# Side-chain substitutions in a minibinder against the alpha-fimbriae usher protein

This site on the alpha-fimbriae usher protein of Enterobacteriaceae consists mostly of β-strands, with nonpolar side chains lying among charged ones. A helical binder has to fit that mixed surface while paying for any water it strips from polar groups. All structures and binding effects described here are computed, and none has been measured.

The target sequence, possibly a single domain, is: MGASGTDDLLGAVLVDVKGFSEQDEESQDLQLEARVAGSRTLQLGQSDSVLFPYPGFQSGFVEVNDSSQGNQQGTTNIINGAGNRELMLLPGKLRYREVSASFNYNYIGRLLLPAAVKKFPIVGLNSAMLLVAEDGGFTLEINGSEKELYLLSGQQFLKCPLSVEKKRASIRYSGDVTCSVVTYSQLPELKQPKLRGNVQTAQREVAP

The starting 75-residue minibinder is: SIRFDPEEREQIRLLVRYMTKRFMGLVLSEDDLNEISDFFVSYMEKNNIPIPDISNEKALKAFYHEVMFAFFESQ

The two are predicted to dock like this:
């Protein structure tokens, strides 16, 4: 907080970013861009809060966008609070802007599934995007807090480790990934109540 | 054997940018795009692979995975 006395003629905007992951060192690599009218653009991480003093004016705007051009480690997906929003910035007043976003990493590799288990459609249960080719090659976008990929292959649930053998060009290379069949009760609890609906929706996404 | 001229190399570069955005949701930096595109050209020349038809999405996805997997394995 920059204001300290009655002589301040500035307002301020507090931009508060709510990510979907626990803070860890790797998740701090991904950033959004925030700008209040007349100020420079700042980079914001998953749980950052930034106070933008607004010199001398009673109106302005707050603009928050992903910084996909500057993110070298993955992608951001703003869920709420994106874009330019006009605000009345009164002297001596603090305005609040909440932004929620998913901070995602991009993986490439190959799923090693037995032929009896590998049945399309193959759908990610905790990913933002999962595309699987017939030979098991996959691309994946998933929140940085996820340590394992859960997927549905036909009607079977699987758990796949998310290891990183190499990083290049903002892409995480997993190599060959061996998945384990799991039961519905072995899925993370927060995802279980929604899987029946997700399974029905996922069956409409037939690969080849 | 296949050898790509400068115009064909540019087509491959544009194709790599397209496939990375489409299949990964990722926009590559110019340096990364150049590096990966050079690998695609070399891989395709070595393996006698012509520039694929982008209208066949299934085949294009498999091609992208094949070459990107080889790219990372060569690192």

Every substitution is in the binder, and each mutant is made from and compared with the incumbent, the best design so far.

## Arginine 22 to methionine, methionine 24 to arginine

Changing arginine 22 to methionine and methionine 24 to arginine gives a large predicted loss. In helix 1, Arg22 only grazes target Leu131, whereas Met24 rests against target Asn106, Thr139 and Ile171. The mutant cannot be placed reliably. Burying a charge at 24 is the likelier cause, although neither substitution is tested alone.

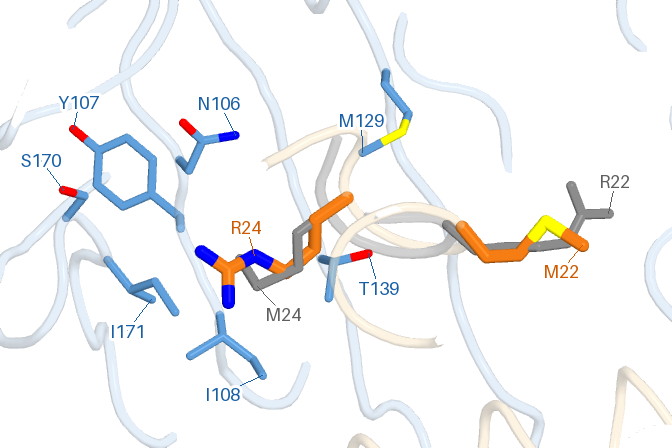
Methionine 24 to arginine and arginine 22 to methionine, overlaid on the earlier pose, with old side chains gray, new ones orange and target residues, including Asn106, Thr139 and Ile171, blue. In every panel, a dashed line is a polar contact in that particular model; the description keeps to bonds found in a majority of the models.

## Phenylalanine 69 to aspartate

Phenylalanine 69 to aspartate is predicted to be severely damaging. The ring, on helix 3, covers target Gly109, Arg110 and Tyr173, and with aspartate no convincing complex emerges. The nearby arginine apparently cannot compensate for lost packing and a desolvated carboxylate.

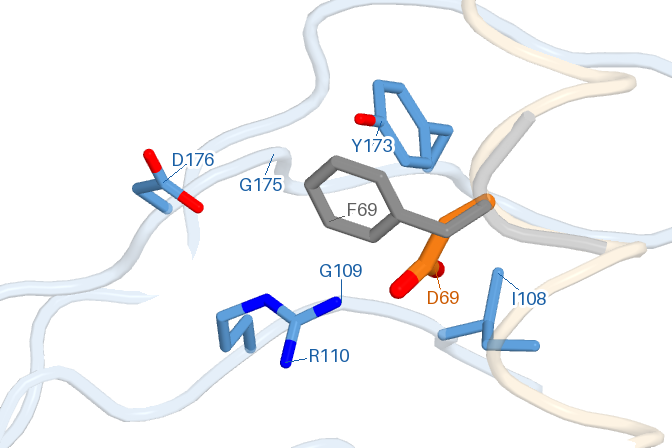
Phenylalanine 69 to aspartate, overlaid on the earlier pose beside target Gly109, Arg110 and Tyr173.

## Phenylalanine 72 to arginine, glutamine 75 to tyrosine

Predicted binding is greatly reduced by phenylalanine 72 to arginine with glutamine 75 to tyrosine. Phe72, on helix 3, nestles among target Ile108, Arg168, Ile171 and Tyr173, while the terminal Gln75 merely brushes target Lys166 and Arg168. The mutant's position is uncertain, and suspicion falls mainly on exchanging a well-packed ring for a charge.

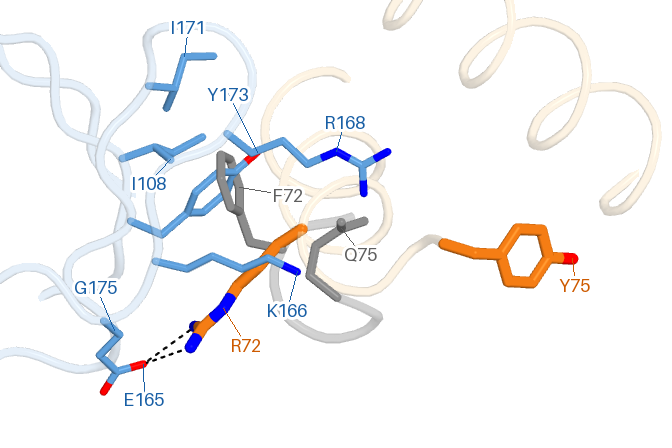
Phenylalanine 72 to arginine and glutamine 75 to tyrosine, with target Ile108, Lys166, Arg168 and Tyr173.

## Phenylalanine 72 to isoleucine

Phenylalanine 72 to isoleucine brings a large predicted loss. The ring's packing and a backbone hydrogen bond to target Lys166 give way to no dependable arrangement. Hydrophobicity alone seems insufficient here, since a shorter, branched side chain probably cannot fill the same space.

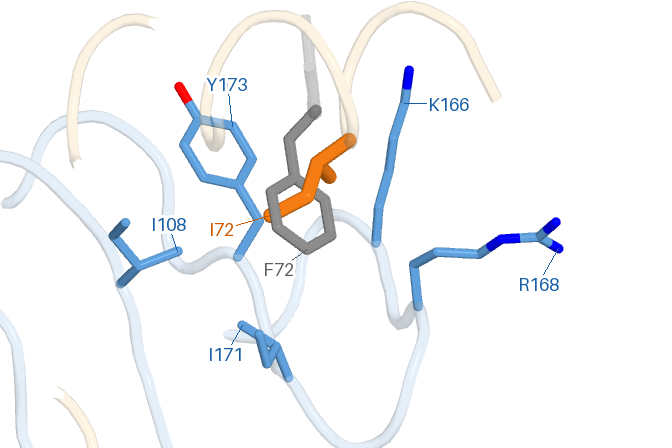
Phenylalanine 72 to isoleucine, among target Ile108, Arg168, Ile171 and Tyr173.

## Lysine 58 to glycine

With lysine 58 to glycine, predicted binding is essentially unchanged. Lys58, on helix 3, forms a salt bridge with target Glu134, whereas glycine makes no lasting contact. The ion pair may be worth little in competition with water. The starting design remains the incumbent.

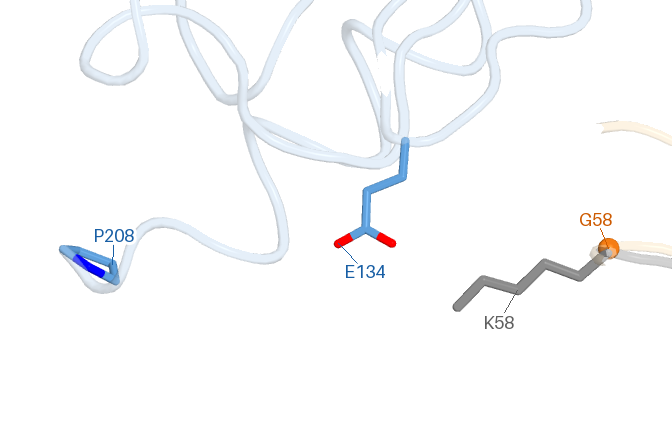
Lysine 58 to glycine, near target Glu134.

## Phenylalanine 69 to histidine

Phenylalanine 69 to histidine reduces predicted binding. Histidine still meets target Gly109 and Tyr173 but loses Arg110. Its more polar ring is probably a poorer cover for this patch, though less disruptive than aspartate.

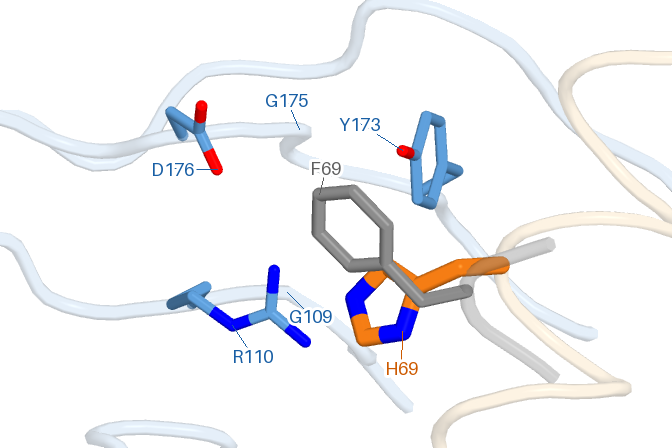
Phenylalanine 69 to histidine, with target Gly109, Arg110 and Tyr173.

## Methionine 24 to leucine, phenylalanine 69 to isoleucine

Methionine 24 to leucine with phenylalanine 69 to isoleucine is predicted to be tolerated, without displacing the incumbent. Leu24 keeps target Thr139 and Ile171 but loses Asn106, and Ile69 retains only target Tyr173. Nonpolar character appears to matter more at these positions than any exact set of contacts.

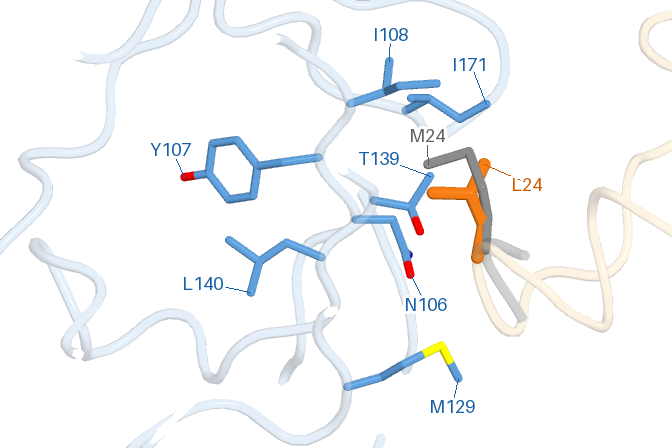
Methionine 24 to leucine, with target Asn106, Thr139 and Ile171.

## Alanine 62 to phenylalanine

Alanine 62 to phenylalanine leaves predicted binding about the same and is not kept. Ala62, on helix 3, has no steady partner, while the ring reaches target Ala133, Glu134 and Asp135. That largely acidic surface presumably offers a phenyl group little reward.

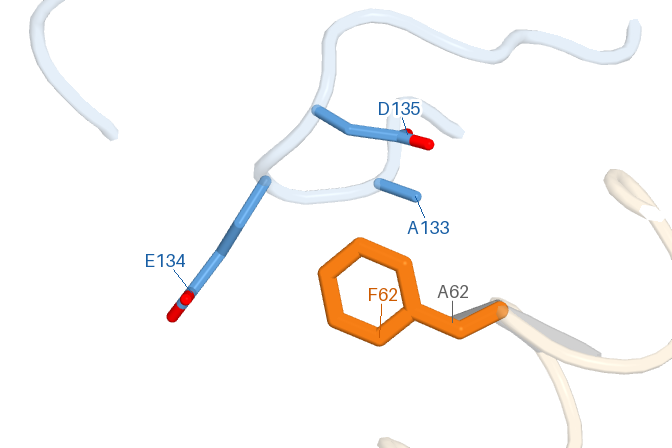
Alanine 62 to phenylalanine, beside target Ala133, Glu134 and Asp135.

## Glutamine 75 to aspartate

Glutamine 75 to aspartate yields a predicted gain and is carried forward. A glancing approach to target Lys166 and Arg168 becomes a backbone hydrogen bond to Lys166, and the negative charge plausibly suits these basic neighbours. Elsewhere, binder Leu26 and Ile36 gain packing against target Asn106 and Ala169 respectively, and binder Asp32 hydrogen-bonds to target Ser170.

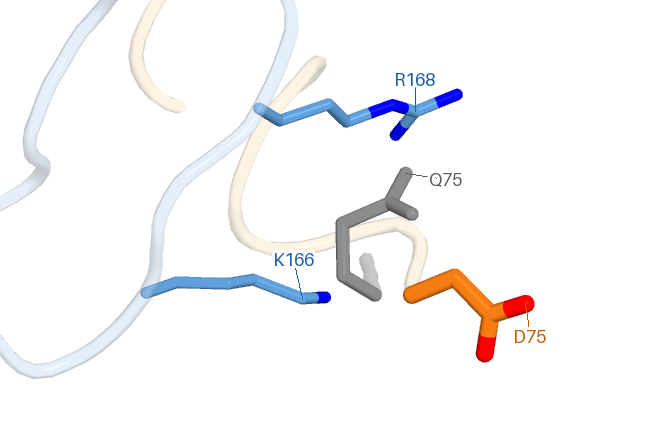
Glutamine 75 to aspartate, with target Lys166 and Arg168.

## Phenylalanine 71 to serine

Phenylalanine 71 to serine sharply reduces predicted binding. Phe71, on helix 3, lies against target Arg168 and Ala169. Serine keeps the packing and backbone hydrogen bond with Arg168 and adds another hydrogen bond, but loses Ala169. Binder Asp32 and Ser74 also lose hydrogen bonds to the target, suggesting that the ring's bulk steadies the whole region.

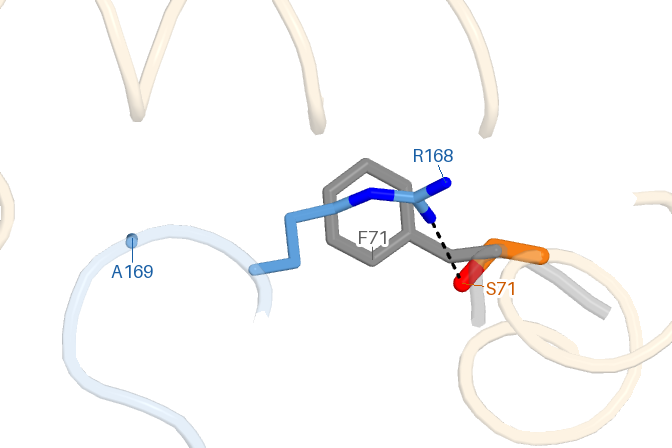
Phenylalanine 71 to serine, with target Arg168 and Ala169.

## Aspartate 32 to asparagine, phenylalanine 71 to glutamate

Together, aspartate 32 to asparagine and phenylalanine 71 to glutamate are predicted to be damaging. Asn32, on helix 2, stays against target Ala169 but drops the bond to Ser170. Glu71 loses target Ala169 and forms a salt bridge with Arg168, while binder Glu35 loses its own bridge to that arginine. The mutant may thus sacrifice a ring merely to swap ion pairs.

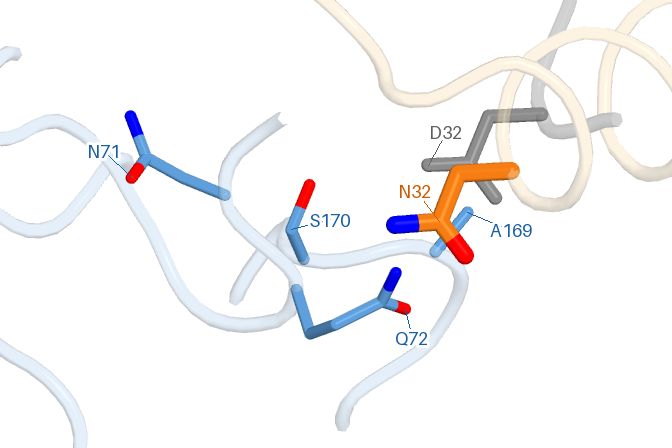
Aspartate 32 to asparagine, near target Gln72, Ala169 and Ser170.

## Alanine 62 to lysine, histidine 65 to leucine

Alanine 62 to lysine with histidine 65 to leucine improves predicted binding, and both enter the incumbent. Position 62 has no persistent contact before or after. His65, on helix 3, touches target Ile108, Gly137 and Phe138, and leucine keeps the first two. A nonpolar side chain may be cheaper to bury there, though Lys62 could contribute longer-range attraction to nearby target acids.

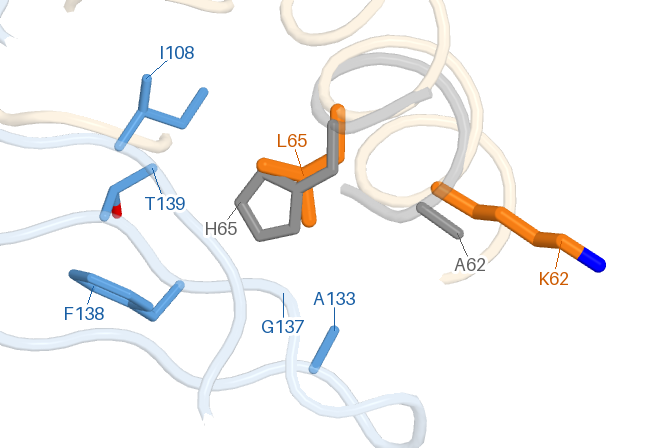
Histidine 65 to leucine and alanine 62 to lysine, with target Ile108, Ala133, Gly137 and Phe138.

## Leucine 26 to proline, glutamate 35 to serine

Leucine 26 to proline with glutamate 35 to serine produces a predicted loss. The loop residue Leu26 sits against target Asn106 and Ile171, whereas proline only skims target Thr75. On helix 2, Ser35 forfeits the salt bridge to target Arg168. Either loss could be responsible.

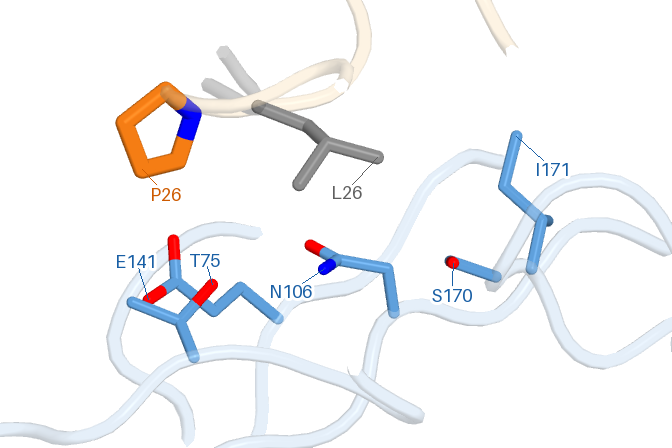
Leucine 26 to proline, with target Thr75, Asn106 and Ile171.

## Aspartate 32 to leucine, phenylalanine 69 to methionine

After aspartate 32 to leucine and phenylalanine 69 to methionine, predicted binding is effectively unchanged, so the incumbent stands. Leu32 trades target Ala169 and Ser170 for Arg168. Met69 loses target Ile108 but still covers Gly109, Arg110 and Tyr173, consistent with a position that accepts several nonpolar shapes.

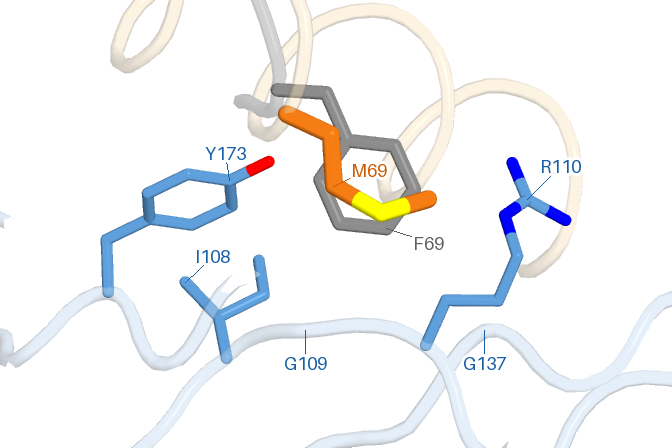
Phenylalanine 69 to methionine, with target Ile108, Gly109, Arg110 and Tyr173.

## Lysine 61 to phenylalanine, glutamate 73 to threonine

Lysine 61 to phenylalanine with glutamate 73 to threonine is predicted to be advantageous, and both helix 3 substitutions are kept. Lys61 scarcely reaches target Val132, but the ring spreads over Leu131, Val132, Ala133 and Thr139. Thr73 remains against target Tyr173 without glutamate's hydrogen bond. The new nonpolar packing is an attractive explanation, although removing an acid that lies near target Glu165 in the starting design may also help.

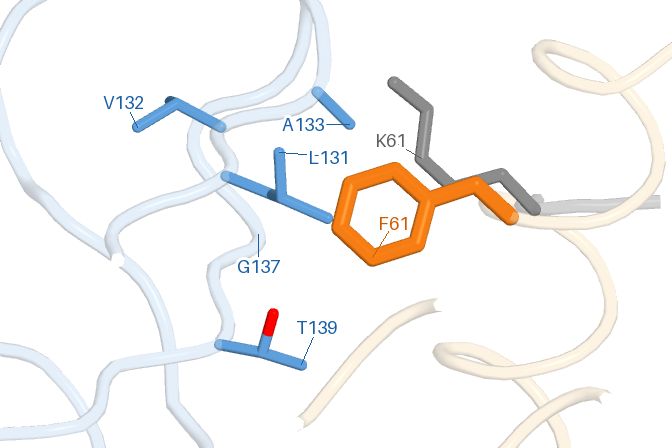
Lysine 61 to phenylalanine, with target Leu131, Val132, Ala133 and Thr139.

## Aspartate 32 to glycine, methionine 68 to aspartate

Aspartate 32 to glycine with methionine 68 to aspartate is predicted to be tolerated, and the incumbent stays. Gly32 loses the bond to target Ser170 and hardly meets Ala169. Asp68, on helix 3, touches target Ile108 as methionine does. The contacts do not explain why a charge is accepted there.

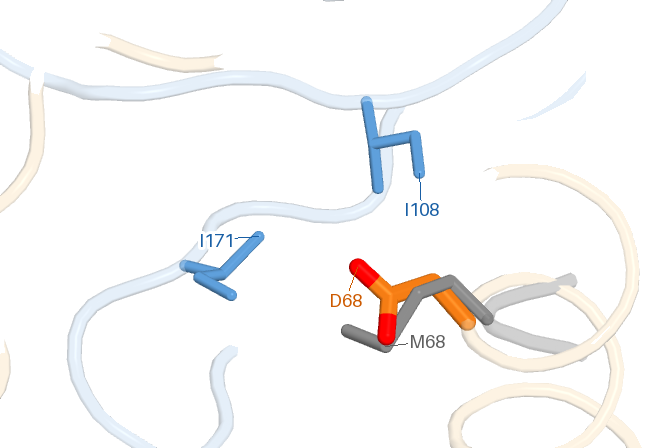
Methionine 68 to aspartate, with target Ile108 and Ile171.

## What this target wants from a binder

The best design combines lysine 61 to phenylalanine, alanine 62 to lysine, histidine 65 to leucine, glutamate 73 to threonine and glutamine 75 to aspartate. Its interface is modelled with confidence, and predicted binding is greatly improved over the start.

Its sequence is: SIRFDPEEREQIRLLVRYMTKRFMGLVLSEDDLNEISDFFVSYMEKNNIPIPDISNEKALFKFYLEVMFAFFTSD

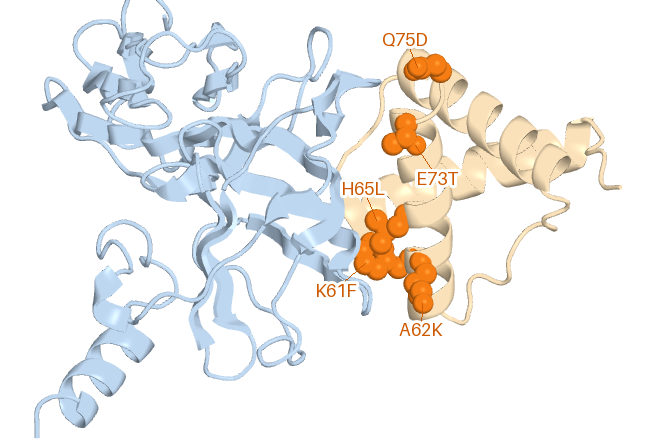
The final complex, with the target pale blue, the binder pale orange and side chains that differ from the start as orange spheres.

The predictions favor a nonpolar face on helix 3 covering target Ile108, Ile171 and Tyr173. Binder positions 71 and 72 do best with phenylalanine among the residues tried, while 69 also accepts isoleucine or methionine in paired mutants. Methionine or leucine at 24 and leucine at 26 complete the patch.

Around this core, the models favor binder Phe61 over target Leu131 to Ala133 and binder Leu65 beside target Ile108, though each arrives with a second substitution. Aspartate at 75, and perhaps glutamate at 35, suits the basic region around target Lys166 and Arg168. Binder positions 32, 58, 62 and 68 appear permissive.

The predictions argue against polar or charged replacements at 69 and 71, giving up the ring at 72, and probably a charge at 24 or proline at 26. At 71, neither a new hydrogen bond nor a new salt bridge appears to repay the loss of a well-packed ring.